# Reading a nanobody interface on a VapC-family toxin, one change at a time

Our target is a VapC-family toxin of a type II toxin-antitoxin system, from Novosphingobium.

Target sequence: MAILIDSSVWIDHFRSPIDAIAGQILAGDVRMHRFVIGELALGSLPDRARFLRFLHALPSIPPSDHEALLAFIGEAALDNKGVGFVDAHLLKACADHGLMLWTHDRRLAEQAERLGLLHTA

Starting nanobody, numbered straight through from its first residue: QVQLQESGGGLVQAGGSLRLSCAVSGIPFNDYVMYWYRQAPGKQRELVAIIVTDRYRLYADSAKGRFTISRDNTKNTVYLQMDNLKPEDTAVYYCNARNEVDSYWGQGTQVTVSS

A model of the two together, with the target as the first chain:
Amino acid sequence: MAILIDSSVWIDHFRSPIDAIAGQILAGDVRMHRFVIGELALGSLPDRARFLRFLHALPSIPPSDHEALLAFIGEAALDNKGVGFVDAHLLKACADHGLMLWTHDRRLAEQAERLGLLHTA
Amino acid sequence: QVQLQESGGGLVQAGGSLRLSCAVSGIPFNDYVMYWYRQAPGKQRELVAIIVTDRYRLYADSAKGRFTISRDNTKNTVYLQMDNLKPEDTAVYYCNARNEVDSYWGQGTQVTVSS
Repeated sequence: MAILIDSSVWIDHFRSPIDAIAGQILAGDVRMHRFVIGELALGSLPDRARFLRFLHALPSIPPSDHEALLAFIGEAALDNKGVGFVDAHLLKACADHGLMLWTHDRRLAEQAERLGLLHTA
Repeated sequence: QVQLQESGGGLVQAGGSLRLSCAVSGIPFNDYVMYWYRQAPGKQRELVAIIVTDRYRLYADSAKGRFTISRDNTKNTVYLQMDNLKPEDTAVYYCNARNEVDSYWGQGTQVTVSS
């Protein structure tokens, strides 16, 4: 099963390497999202240029159309759940592309689980 | 002209060691993430190791603890140190250089591990 990894997991991995992520990358099971790259680019990245190139080389899911995202937010009842705009994009990407979401953010994990989209490590 | 040239393969006894090298020319080496793949006869090419930075290196489960990827940016060369070799490591080993747009492959070097 392919997985989409959010910024919180990437950040934790960079601080303390997570063996399961290495295995998923080597198996070709990781999908990237350009908004996750955007969030990571706002933070501190070791060897910034080469890390960004690595992230861009992972198989990527394109962002959803804005109006389709707004419809998804309503249909999935994501309002007032403590999840952000990028989080909503990641949830919709998982639903649309048959992916599971890996996140360390508690509120996002709660919504992913409710929607049947949560990756359990 | 882009060239990736692997070397260091050969025949080695089980338990032995080999060091593969991949010399890269024709691209700005520092801008590329370096990969090692291998392909055994009759099998699909599989990813063995990735070096993103000196501090971020990834290994397939089959390679962990036995193989070490490294790079020397002054020599435009990536290495794969292979220790405690096993017959199932027998394959053609390929280096690969990628950025977000381009992917370049070497011609491969044969590694044969006898029991």

Everything here, structures and outcomes alike, is computed from predicted complexes; nothing is measured.

## Facing target Arg53

Our first variant carries T53I and E100I. Scored against the target, it shows a large predicted loss in affinity, so the working design stays as it is. In that design, binder Thr53 sits in the second loop against target Asp47 and Phe51, while Glu100, in the third loop, forms a salt bridge with target Arg53 and rests on His56. The model settles on no clear pose for the variant. Isoleucine at 100 has no charge to offer Arg53, which may contribute, but the two changes aren't separated.

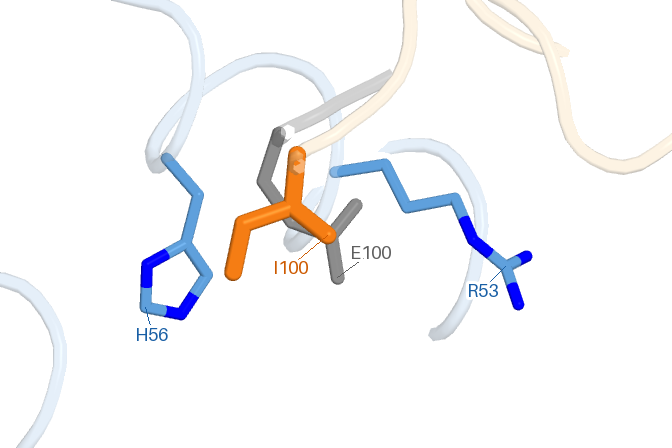
Close-up of E100I laid onto the earlier design's pose, near target Arg53 and His56, with the old side chain gray, the new one orange and the target's residues blue. Here and below, any dashes link polar atoms that lie close in one sampled model; the text follows the consensus of the predictions, so the two can differ.

Now take D31Y, V33T and E100V together. This variant may well bind the target much less tightly than the working design, by prediction, and none of it is kept. Binder Asp31, in the first loop, and Glu100 both pair with target Arg53; Val33 lies against Phe54. Tyrosine and valine remove both negative charges, and threonine brings polarity to a greasy contact. Any of these could hurt. The new pose is too uncertain to say which.

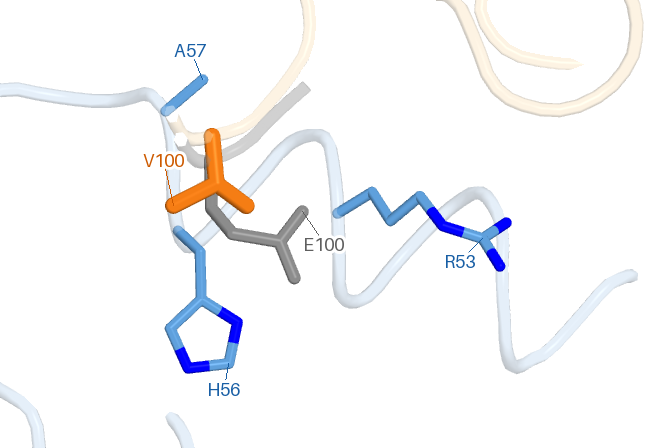
Close-up of E100V, with target Arg53, His56 and Ala57.

## The second loop, over Phe51 and Phe54

Here is V52L with Y56S and E100Y. Predicted effect: neutral for binding, so the working design doesn't move. Before, binder Val52 covers target Phe51 and Phe54 and its backbone hydrogen-bonds to Arg50; Tyr56 touches the same two phenylalanines and hydrogen-bonds to His13. In the variant the binder docks differently. Leu52 meets Leu115, Tyr100 meets Leu118 and Thr120 with a backbone hydrogen bond to Thr120, and Ser56 has no steady partner. Because the pose itself changes, this tie tells us little about any one side chain.

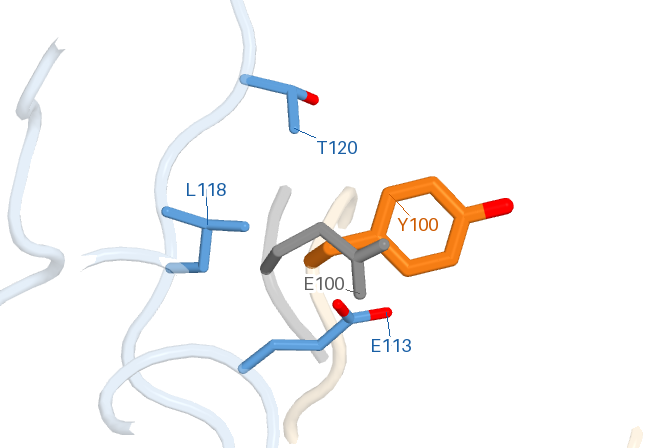
Close-up of E100Y, with the old binder laid onto the new pose, near target Glu113, Leu118 and Thr120.

The next variant pairs V52I with Y59F. The binder is now predicted to bind the target far less readily, and the working design carries on unchanged. Val52 is the residue we just met, on Phe51 and Phe54; Tyr59, further along, only grazes target Leu26. Isoleucine is still greasy but bulkier, so a tight fit at 52 is one possible reason. The variant's pose is unsettled, and Y59F may share the blame.

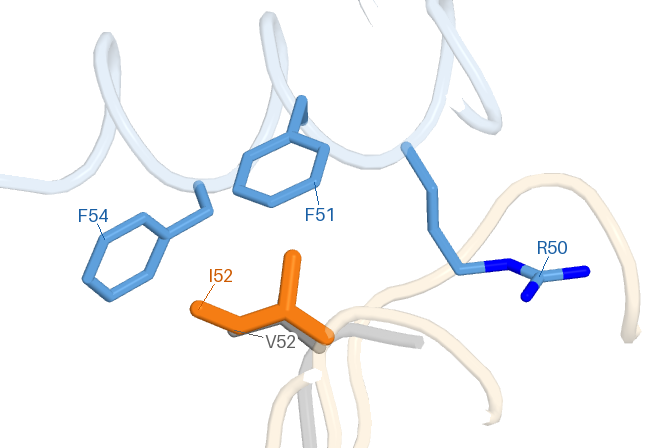
Close-up of V52I, with target Arg50, Phe51 and Phe54.

L58V comes by itself. Scored against the target, it gives a plain predicted loss in affinity, and leucine stays in the working design. Binder Leu58 sits at the end of the second loop, among target Ala22, Ile25 and Leu26. Valine is just as nonpolar but smaller, so it probably fills that greasy patch less well. No reliable pose exists to confirm it, though the change itself is isolated.

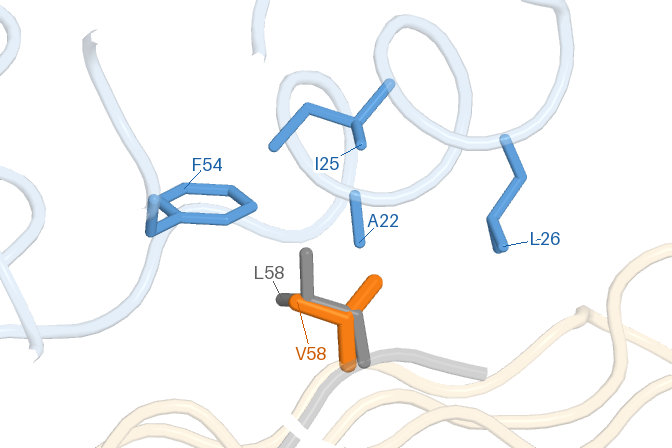
Close-up of L58V, with target Ala22, Ile25, Leu26 and Phe54.

## Arg53 from both sides

D31N, Y59M and N99Y arrive together. This variant may well bind less tightly than the working design, a plain predicted drop, and all three are set aside. Here we can see the contacts. Asn31 still rests on target Arg53 and adds a backbone hydrogen bond to it, and Tyr99 now covers Arg53 where Asn99 only brushed it. Met59 grazes Leu26, as tyrosine did. But Asp31's salt bridge is gone, and so are Glu100's salt bridge to Arg53 and its contact with His56. Leaving Arg53 without a negative partner is a likely cost.

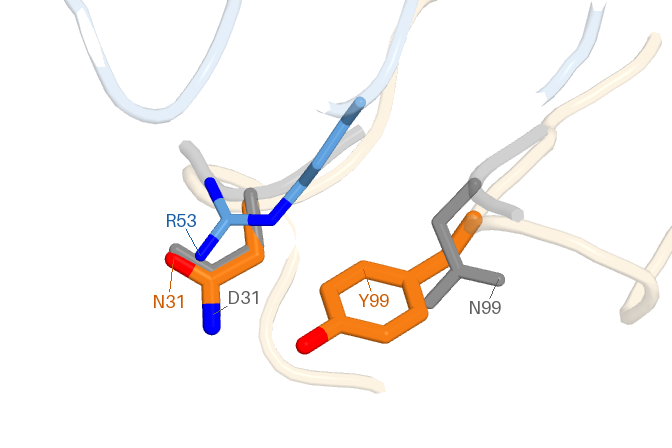
Close-up of D31N and N99Y, with target Arg53.

## The middle of the second loop

Consider V52S with Y56E. Predicted effect: strongly unfavorable for binding, and the working design keeps valine and tyrosine. Those two cover target Phe51 and Phe54 side by side, with Tyr56 also bonded to His13. Serine is small and polar; glutamate is charged and has no ring. Both suit a greasy, aromatic surface poorly, which may explain the drop. The model offers no dependable new contacts.

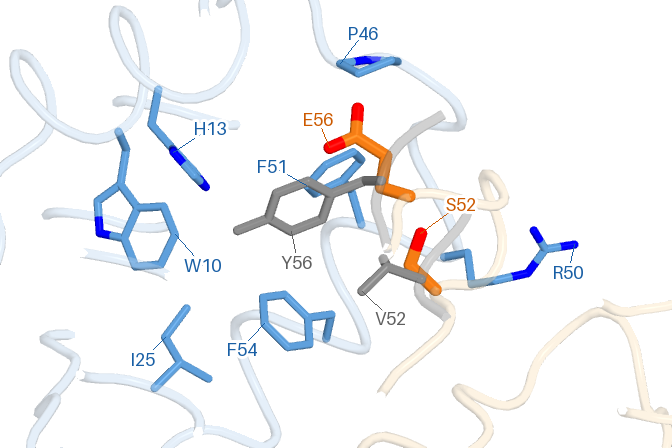
Close-up of Y56E and V52S laid onto the earlier design's pose, near target His13, Arg50, Phe51 and Phe54.

With Y32S and V52G, the binder is now predicted to bind the target far less readily. The working design stands. Tyr32, in the first loop, barely reaches target Arg50, whereas Val52 has firm contacts with Phe51 and Phe54. Glycine removes that side chain entirely, so lost greasy contact is the simpler suspicion. The pair was tried together, however, and the pose is unclear.

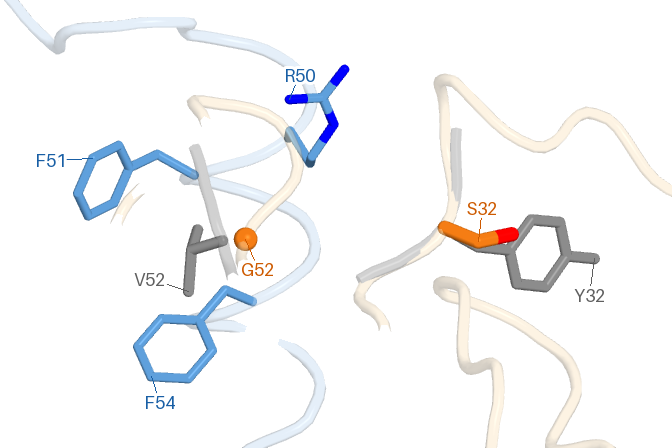
Close-up of V52G and Y32S laid onto the earlier design's pose, near target Arg50, Phe51 and Phe54.

L58W is another single change. Scored against the target, it brings a large predicted loss in affinity, and Leu58 remains. We saw valine, which is smaller, at this position; tryptophan is much larger. The patch formed by target Ala22, Ile25 and Leu26 may simply lack room for it. That is an inference from size, since the variant's own pose can't be trusted.

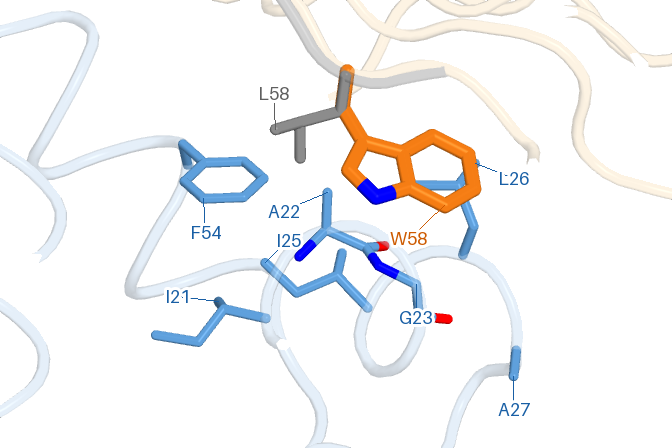
Close-up of L58W laid onto the earlier design's pose, near target Ala22, Ile25, Leu26 and Phe54.

Y32R, I50V and Y56R come as a set. This variant may well bind the target much less tightly than the working design, according to the prediction, and nothing carries forward. Ile50 touches target Leu26 and Phe54; Tyr56 holds His13, Phe51 and Phe54. Two added arginines bring positive charge to a site that already contains Arg50 and Arg53, so repulsion is possible. Without a firm pose, we can't divide the loss among the three.

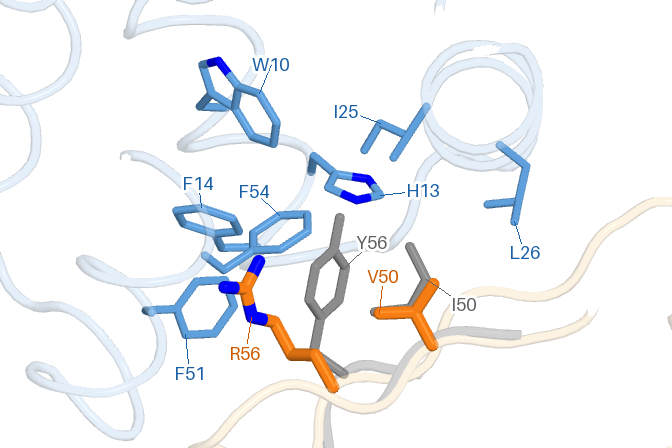
Close-up of Y56R and I50V laid onto the earlier design's pose, near target His13, Leu26, Phe51 and Phe54.

Now Y56H, on its own. Predicted effect: strongly unfavorable for binding, so tyrosine stays. This is the cleanest look at position 56. Histidine is still aromatic, but it is smaller and more polar than tyrosine, and may cover target Phe51 and Phe54 less fully. What happens to the hydrogen bond with His13 can't be read from so uncertain a pose.

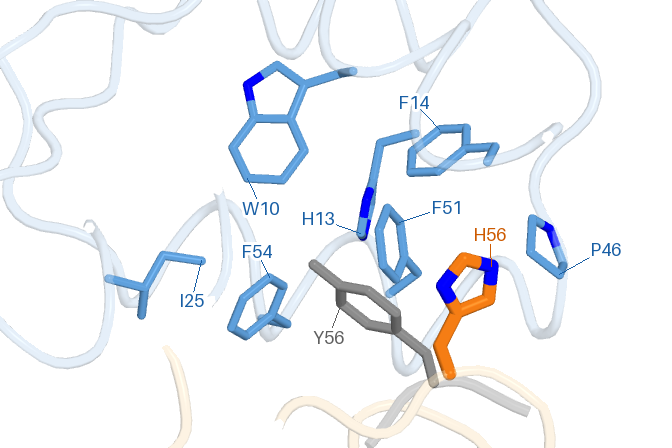
Close-up of Y56H, with target His13, Phe51 and Phe54.

N30G and V52T go in together. The binder is now predicted to bind the target far less readily, and the working design is untouched. Asn30 and Val52 both hydrogen-bond to target Arg50 through their backbones. Threonine is close to valine in size but more polar, a plausible mismatch with Phe51 and Phe54. Glycine at 30 could also loosen the first loop, so the cause remains shared.

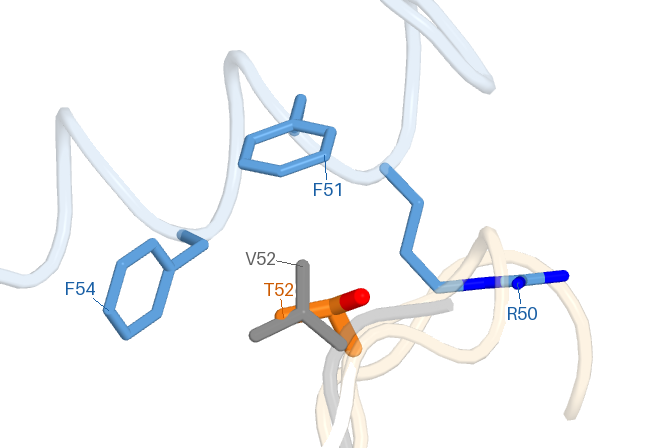
Close-up of V52T laid onto the earlier design's pose, near target Arg50, Phe51 and Phe54.

Next, V52F, T53Y and N99Y. Scored against the target, they show a large predicted loss in affinity, and the working design holds. Val52 and Thr53 are compact residues next to target Phe51, with Thr53 also touching Asp47; Asn99 only skims Arg53 and Ala57. All three replacements are large aromatics, so crowding is a reasonable guess. The pose is too poorly defined to show where.

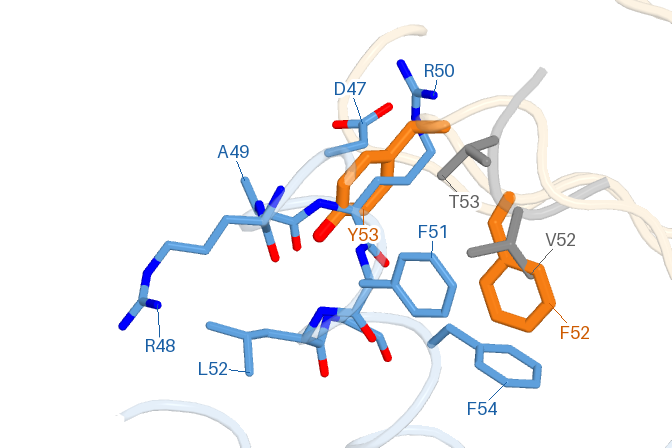
Close-up of V52F and T53Y laid onto the earlier design's pose, near target Asp47, Arg50, Phe51 and Phe54.

T53N, Y56F and L58G touch three neighbors at once. This variant may well bind the target much less tightly than the working design, by prediction, and is dropped. Phenylalanine keeps the ring at 56 but lacks the hydroxyl that could bond to target His13. Glycine at 58 gives up the whole side chain facing Ala22, Ile25 and Leu26. That second loss looks the more serious, though the set can't prove it.

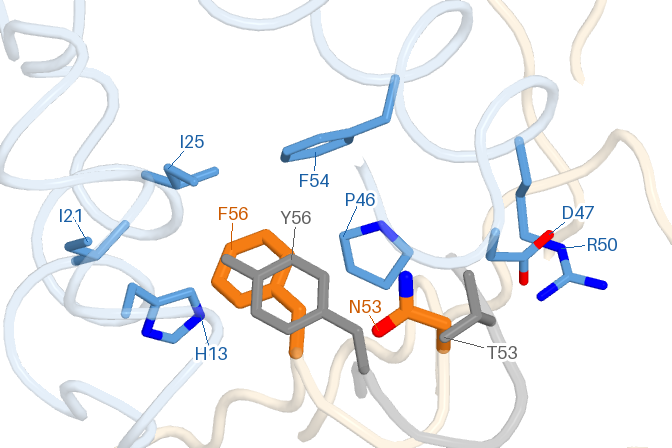
Close-up of Y56F and T53N, with target His13, Asp47, Arg50 and Phe54.

Y56R returns, this time with N99Q. Predicted effect: strongly unfavorable for binding, and the working design continues as before. Arginine gives up tyrosine's ring beside target Phe51 and Phe54 and adds a positive charge, which fits the earlier arginine result. Asn99 has only slight contact with Arg53 and Ala57, but its part in the loss isn't isolated.

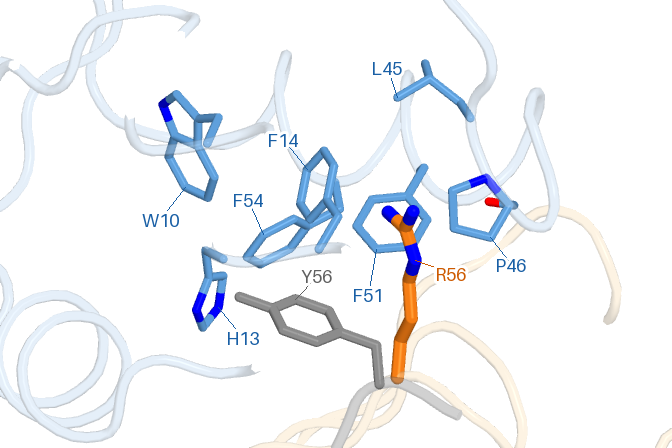
Close-up of Y56R laid onto the earlier design's pose, near target His13, Phe51 and Phe54.

## First and third loops beside Arg53

Look at D31L, D54E and R98K. The binder is now predicted to bind the target more readily, a plain gain, and all three changes enter the working design. Leu31 gives up the salt bridge to target Arg53 but makes a backbone hydrogen bond to it; Glu100 keeps its own salt bridge there. Glu54 has no steady contact, and Lys98 just grazes Ala57. Elsewhere, Leu58 gains Phe54 and Ala60 gains Leu26. That extra greasy contact may help, but no single change earns the credit.

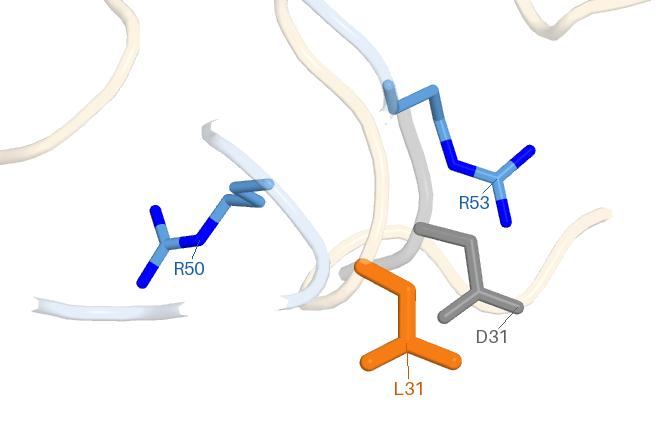
Close-up of D31L, with target Arg50 and Arg53.

On that new background comes N99D alone. Scored against the target, it gives a plain predicted gain in affinity, and Asp99 joins the working design. Its direct contact with target Arg53 actually becomes lighter than asparagine's, while binder Tyr32 now rests on Arg53. A negative charge near a positive one is a sensible reason, even without a salt bridge in the model.

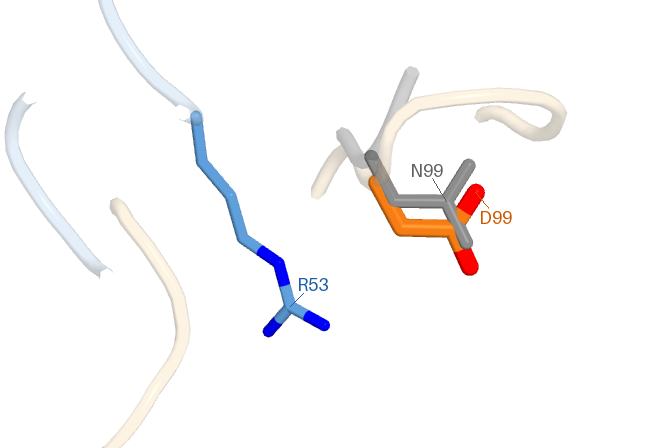
Close-up of N99D, with target Arg53.

Finally, Y59M with D102G. This variant may well bind the target more tightly than the working design, a plain predicted improvement, and both changes are kept. Met59 only grazes target Leu26, just as tyrosine did, and position 102 has no steady contact before or after. Thr53 gains a contact with Arg50. These contacts don't really explain the gain.

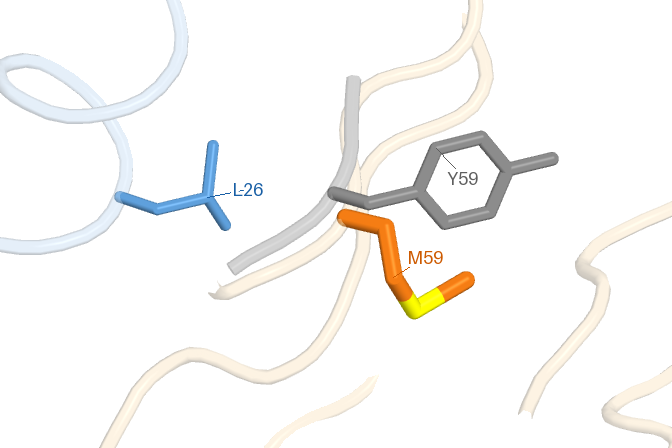
Close-up of Y59M, with target Leu26.

## The assembled complex

The last working design is the best overall, predicted to rank far ahead of the start. It carries D31L, D54E, Y59M, R98K, N99D and D102G.

Final binder sequence: QVQLQESGGGLVQAGGSLRLSCAVSGIPFNLYVMYWYRQAPGKQRELVAIIVTERYRLMADSAKGRFTISRDNTKNTVYLQMDNLKPEDTAVYYCNAKDEVGSYWGQGTQVTVSS

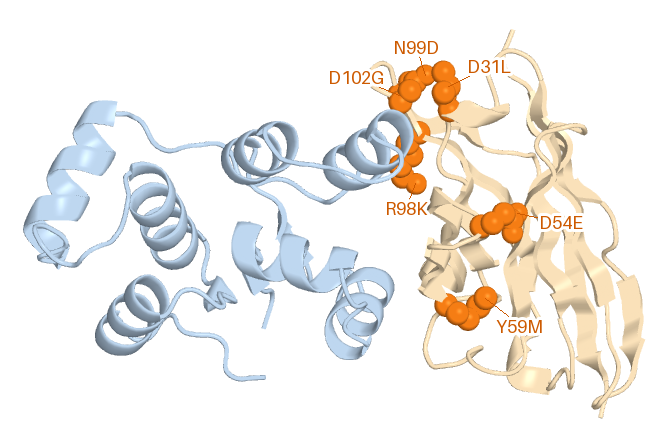
The whole final complex, with the target pale blue, the binder pale orange and the side chains that differ from the start shown as orange spheres.

## What this target wants from a binder

The predictions favor a greasy second loop. At 58 they favor leucine: valine and tryptophan each lose alone, so both size and shape seem to matter against Ala22, Ile25 and Leu26. At 56 they favor tyrosine, over Phe51, Phe54 and His13. Histidine fails alone, and arginine, glutamate and phenylalanine fail in company.

At 52, compact valine looks best, though every replacement came with others, and leucine only tied in a different pose. Ile50 and Thr53 also seem worth keeping, with the same caution.

Around target Arg53, the predictions favor a negative charge from the third loop: Glu100 keeps its salt bridge throughout the improvements, and Asp99 helps alone. Position 31 can do without its charge in at least one combination. Avoid adding positive charge near Arg50 and Arg53; binder Arg71 already sits close to Arg50. The gains involving 54, 59, 98 and 102 are real only as sets, and only in prediction.